# Side-chain swaps in a minibinder against a polysaccharide lyase family 7 protein

The target, a polysaccharide lyase family 7 protein or possibly one domain of it: MLNLNTWNLFTLPLNGGAAETAPDDLRLLAAVGDEARNDYLRGVSAIGNLIFWACDNPNYTDHKADLPALGAFLKHTADMARAAEFMAGHLDALADDKEGDE

The starting design, an 83-residue minibinder: PPSRAERVIAEAFERAYEWLEAIEEDPDSPAFQAIDEDEIEELLDRLDEVEDEAAEDELAEAALQPAIDMLEYARRRYRERRQ

Here is the predicted structure of the unmutated complex.
């Protein structure tokens, strides 16, 4: 049984395991990647909205501590979203190729 | 078969997930105590070494920065938790 998580999203294509994986399982893993990308992007949008309102609050004075942490988190999240989108597309294309072999 | 860059990046993801799981254990636990920061650094160095090769391989290129980010995050979390 294939574990459907972001760990397998990246490792399976890179370690050669995708070649031995059934098309239906590749598509399920691609859906994990699509959902992860969407979750990452929704989270970024929500954080952006919170930042907007925090900047409007004169009592908020922690920005020197918060901005570097947010910057690192947002960079990582964007990198993961782009990579998840690519891997999902790749896995779907592999599934298409395997089904076409019939 | 997988390229050298693909193998190093896959190892980085596998080790990063293992370390992140251990980092969330009690600092006195055997799993946390077994974490070796030098191993994280060595794997980051190996990712640096394959950067040019990865740039010519679409799978490796897509996964390289996330792998680096995961290892750097694990190193940061470990440093925070051991204090």
């Amino acid at each position: 049984m294939l574990n459907l998580n972001t760990w397998n999203l990246f490792t399976l294509p890179l370690n050669g395991g995708a070649a031995e994986t059934a098309p239906d399982d590749l598509r399920l893993l691609a859906a994990v990647g699509d959902e992860a990308r969407n979750d990452y992007l929704r989270g970024v949008s929500a954080i952006g909205n919170l930042i907007f309102w925090a900047c409007d609050n004169p009592n908020y004075t922690d920005h020197k501590a918060d901005l570097p942490a947010l910057g690192a988190f947002l960079k990582h999240t964007a990198d993961m979203a782009r990579a998840a989108e690519f891997m999902a597309g790749h896995l779907d294309a592999l599934a298409d190729d395997k089904e076409g072999d019939e | 078969p997988p390229s050298r860059a693909e193998r190093v990046i896959a190892e980085a993801f596998e080790r990063a997930y293992e370390w992140l799981e251990a980092i969330e254990e009690d600092p006195d636990s055997p799993a946390f105590q077994a974490i070796d920061e030098d191993e994280i650094e060595e794997l980051l160095d190996r990712l640096d070494e394959v950067e040019d090769e990865a740039a010519e391989d679409e799978l490796a290129e897509a996964a390289l920065q996330p792998a680096i980010d995961m290892l750097e995050y694990a190193r940061r979390r470990y440093r925070e938790r051991r204090q």

The site was largely helical. The binder's first helix lay against target Trp7, Phe10, Thr11, Leu14 and Asn15. Its fourth helix covered target Pro13, Leu14, His76, Met80, Phe86, Met87 and His90, and binder Asp69 formed a salt bridge with target Lys75. All structures here were computed, and every effect on binding came from a calculated interface score rather than an experiment.

Round 1. A63M scored far above the starting design and was kept. Binder Ala63, in the fourth helix, had only grazed target Phe10, Leu14 and Met87, whereas methionine packed against target Phe10, Phe86 and Met87. Its long, flexible, nonpolar side chain probably filled hydrophobic space that a methyl group left empty. The binder's first helix also gained contacts, although those from binder Pro66 to target Met80 and binder Asp69 to target His76 loosened.

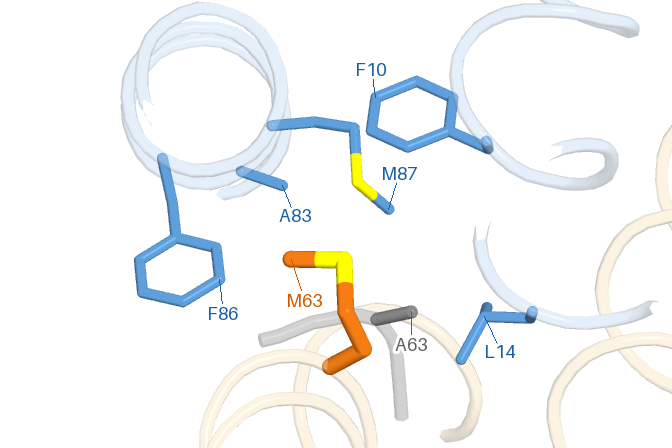
A63M beside target Phe10, Phe86 and Met87, with the old side chain gray, the new one orange and target residues blue. Only one of the repeated predictions is pictured each time, with dashes for its possible hydrogen bonds; the text goes by what most predictions agree on, which may be fewer bonds.

Round 2. Y17G + R76F was predicted to bind worse than the best design so far. Binder Tyr17, in the first helix, had hydrogen-bonded to target Thr6 and rested on target Trp7 and Phe10; glycine kept none of this. In the fourth helix, binder Phe76 retained arginine's contact with target Ala72 and added target Ala69. Glycine may have loosened the first helix, but the paired swaps left the cause unsettled.

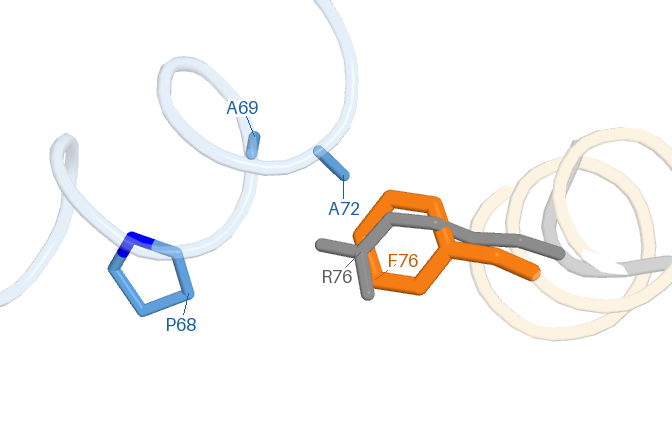
R76F with target Pro68, Ala69 and Ala72.

Round 3. E14Y was computed to be unfavorable. Binder Glu14, in the first helix, had touched target Trp7 and Thr11, while tyrosine reached only the tryptophan. The bulky ring apparently offered nothing to make up for the lost threonine contact.

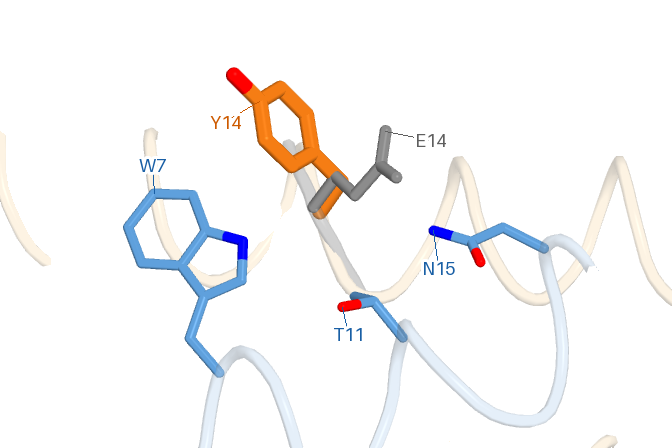
E14Y near target Trp7, Thr11 and Asn15.

Round 4. With E6I + L59M, predicted binding was weaker. Binder Ile6 met target Leu14, as glutamate had. In the fourth helix, binder Met59 kept leucine's contacts with target Leu14, Met87 and His90 but exchanged target Pro13 for Phe86. Binder Pro2 also lost target Asn15 and Gly16. Branched leucine may have fitted better, though neither swap was tested alone.

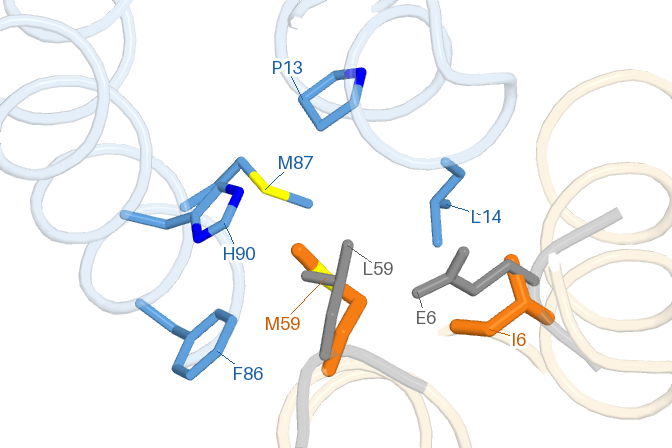
E6I + L59M with target Pro13, Leu14, Phe86, Met87 and His90.

Round 5. R76E scored about level with the best design so far and was not kept. Binder Arg76 had leaned on target Ala72, and glutamate found no lasting partner. Since the charge was reversed with little effect, arginine probably contributed little here.

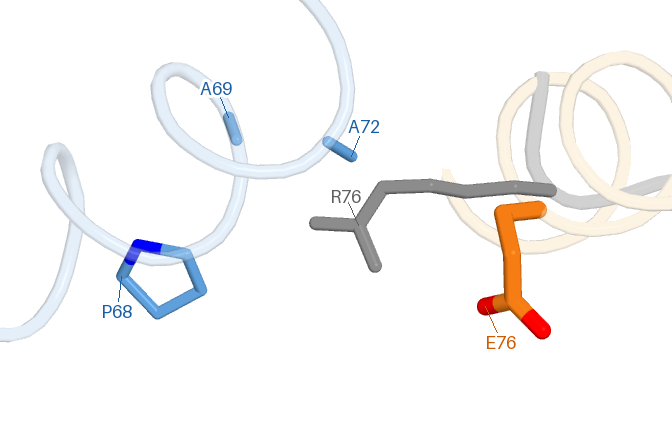
R76E beside target Pro68, Ala69 and Ala72.

Round 6. M70Y + R76F was superior by the score, and both fourth-helix swaps were carried forward. Binder Tyr70 kept methionine's contact with target Met80 and added target His76, while binder Phe76 covered target Ala69 as well as Ala72. The rings plausibly buried more of this target helix, although their separate shares were unknown. Meanwhile, binder Tyr17 lost its contacts with target Thr6 and Phe10, including the hydrogen bond.

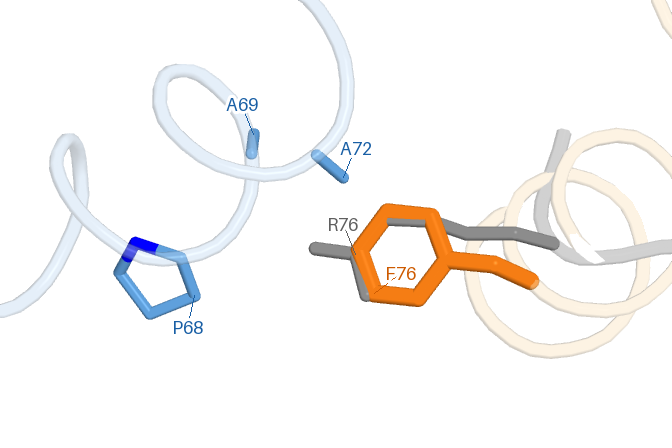
R76F near target Pro68, Ala69 and Ala72.

Round 7. E21Q left predicted binding essentially unchanged and was not adopted. Neither glutamate nor glutamine at this position in the binder's first helix made a persistent contact with the target, which likely explains why removing the charge mattered so little.

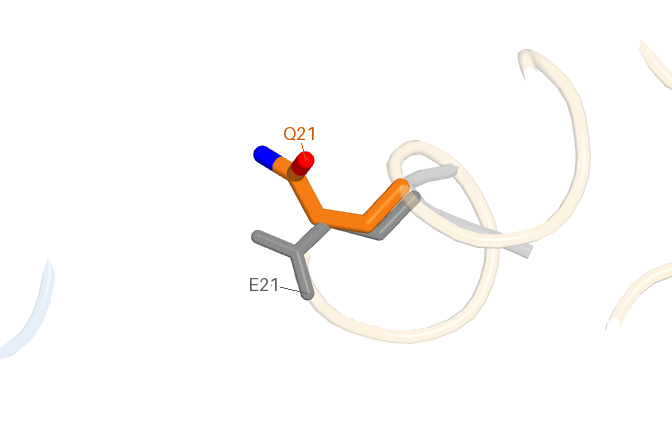
E21Q, with no target residue close enough to be drawn.

Round 8. E14D + A62F scored below the best design so far. Binder Asp14 gained a hydrogen bond to target Trp7 but lost target Thr11, perhaps because aspartate is shorter than glutamate. Binder Phe62, in the fourth helix, touched only target Phe86, as alanine already had. Either swap could have been responsible.

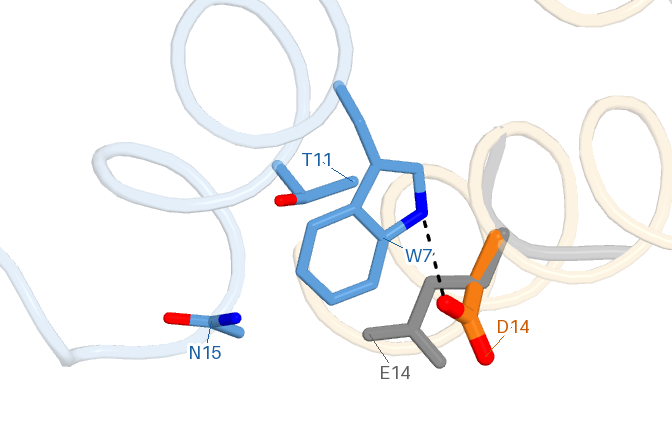
E14D with target Trp7, Thr11 and Asn15.

Round 9. M63Y was predicted to bind far worse. Binder Met63 had nestled among target Phe10, Phe86 and Met87, but the tyrosine variant could not be placed reliably, so its contacts were unknown. A rigid ring with a polar hydroxyl may not have fitted the space that flexible methionine filled.

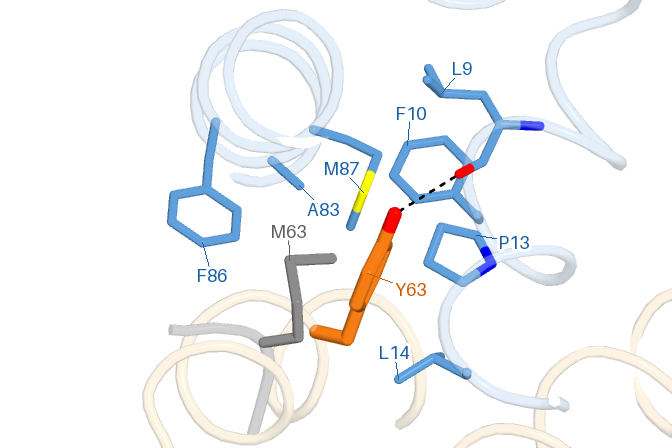
M63Y among target Phe10, Leu14, Ala83, Phe86 and Met87.

Round 10. A10G + M63A was computed to be strongly unfavorable. Binder Ala63 touched target Phe10 and Leu14 but fell short of Phe86 and Met87. In the first helix, binder Ala10 had sat against target Leu14 and Asn15, whereas glycine only brushed target Thr11 and Leu14. Round 1 suggested that losing methionine explained much of the drop, and glycine may have added to it.

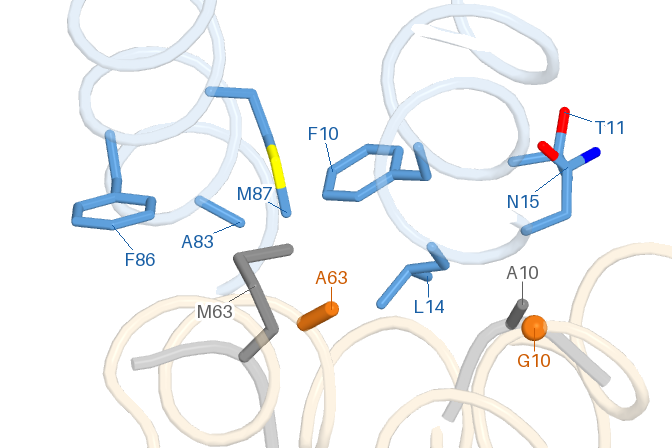
A10G + M63A with target Phe10, Leu14, Asn15, Phe86 and Met87.

Round 11. I9V + A10V was inferior by the score. Shortening binder Ile9 to valine nearly removed its contact with target Leu14. Binder Val10 kept target Leu14 but traded Asn15 for Thr11, and binder Phe13 lost that same leucine. Together, the swaps seemed to disturb the fit of the first helix around it.

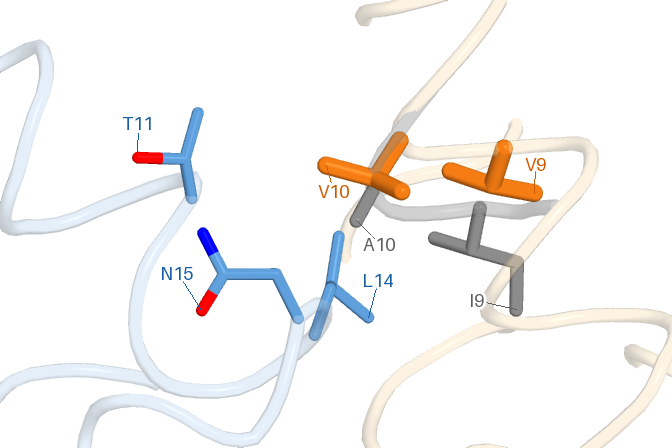
I9V + A10V beside target Thr11, Leu14 and Asn15.

Round 12. Y17P made predicted binding stronger and was kept. By this stage binder Tyr17 packed only against target Trp7, and proline scarcely reached that residue. The contacts did not explain the gain, and proline usually destabilizes a helix.

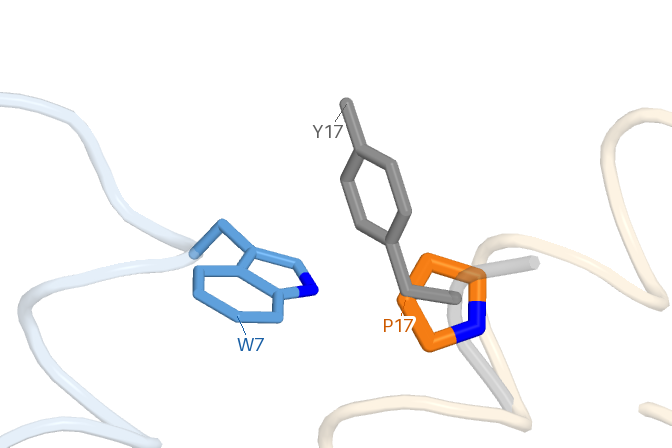
Y17P near target Trp7.

Round 13. I9K scored far below the best design so far. Binder Ile9 had lain against target Leu14, and the lysine variant gave no dependable model of the complex. A likely reason was the cost of burying a charge against a nonpolar surface.

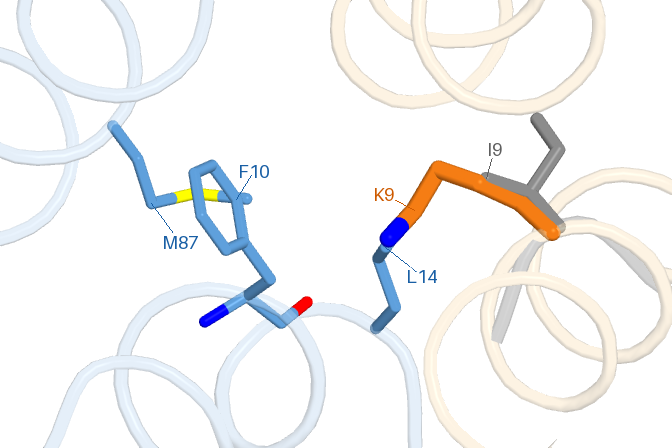
I9K laid onto the earlier design's pose, with target Phe10, Leu14 and Met87.

Round 14. Predicted binding was much weaker with E6W. Binder Glu6, early in the first helix, had also contacted target Leu14, but with tryptophan the binder's placement became uncertain. The large indole may have crowded this end of the interface.

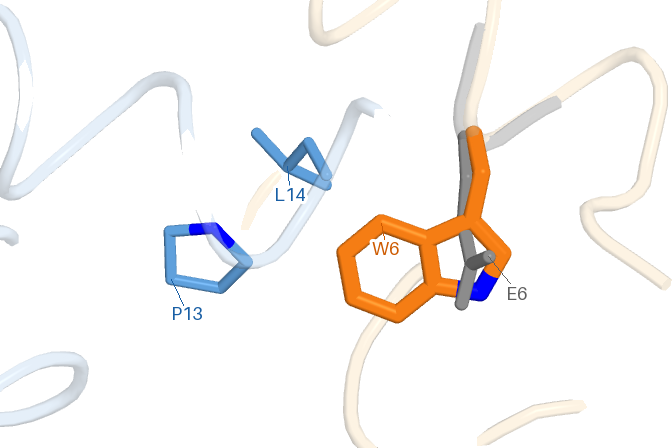
E6W laid onto the earlier design's pose, with target Pro13 and Leu14.

Round 15. Y70Q was predicted to bind worse. Binder Gln70 still reached target Met80 but lost His76, and a new contact between binder Met63 and target Ala83 did not compensate. This single swap suggested that the tyrosine ring contributed by packing against the histidine.

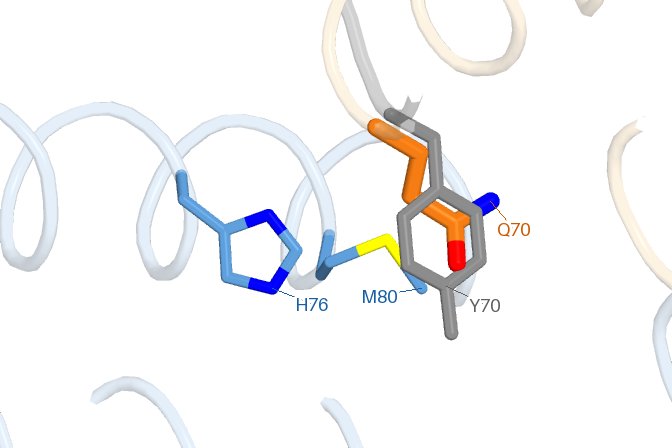
Y70Q beside target His76 and Met80.

Round 16. A62E was computed to be roughly neutral and was not retained. Binder Glu62 touched target Phe86 just as alanine had, perhaps using its methylene groups while the charge stayed in solvent.

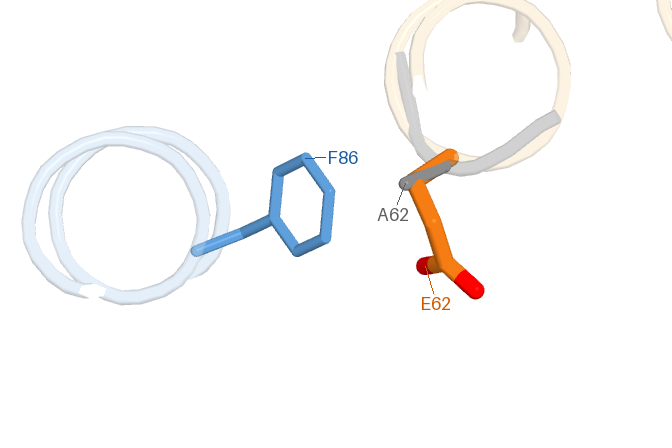
A62E with target Phe86.

The best design overall carried Y17P + A63M + M70Y + R76F. It scored far above the start, and its interface was predicted with confidence.

Its sequence: PPSRAERVIAEAFERAPEWLEAIEEDPDSPAFQAIDEDEIEELLDRLDEVEDEAAEDELAEAMLQPAIDYLEYARFRYRERRQ

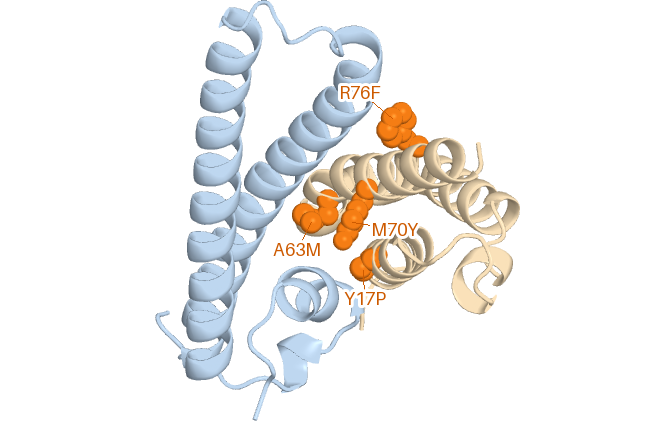
The whole final complex, with the target pale blue, the binder pale orange and side chains that differ from the start as orange spheres.

For this target, the predictions most clearly favored a long, flexible, nonpolar side chain at binder position 63, facing target Phe10, Phe86 and Met87. Methionine scored far above both alanine and tyrosine there. They also favored keeping binder Glu6, Ile9, Ala10 and Leu59, which joined binder Phe13 around target Leu14, and keeping binder Glu14 across target Trp7 and Thr11. Farther along the fourth helix, they preferred an aromatic tyrosine at binder position 70, against target His76 and Met80. Binder Phe76 was favored only alongside that tyrosine, and binder Pro17 for reasons that remained unclear.

Binder positions 21, 62 and 76 tolerated changes of charge. The predictions argued against a charge at binder position 9 and against large rings at 6, 14 or 63. Glycine at binder position 10 or 17 also appeared only in lower-scoring designs, though always paired with another swap.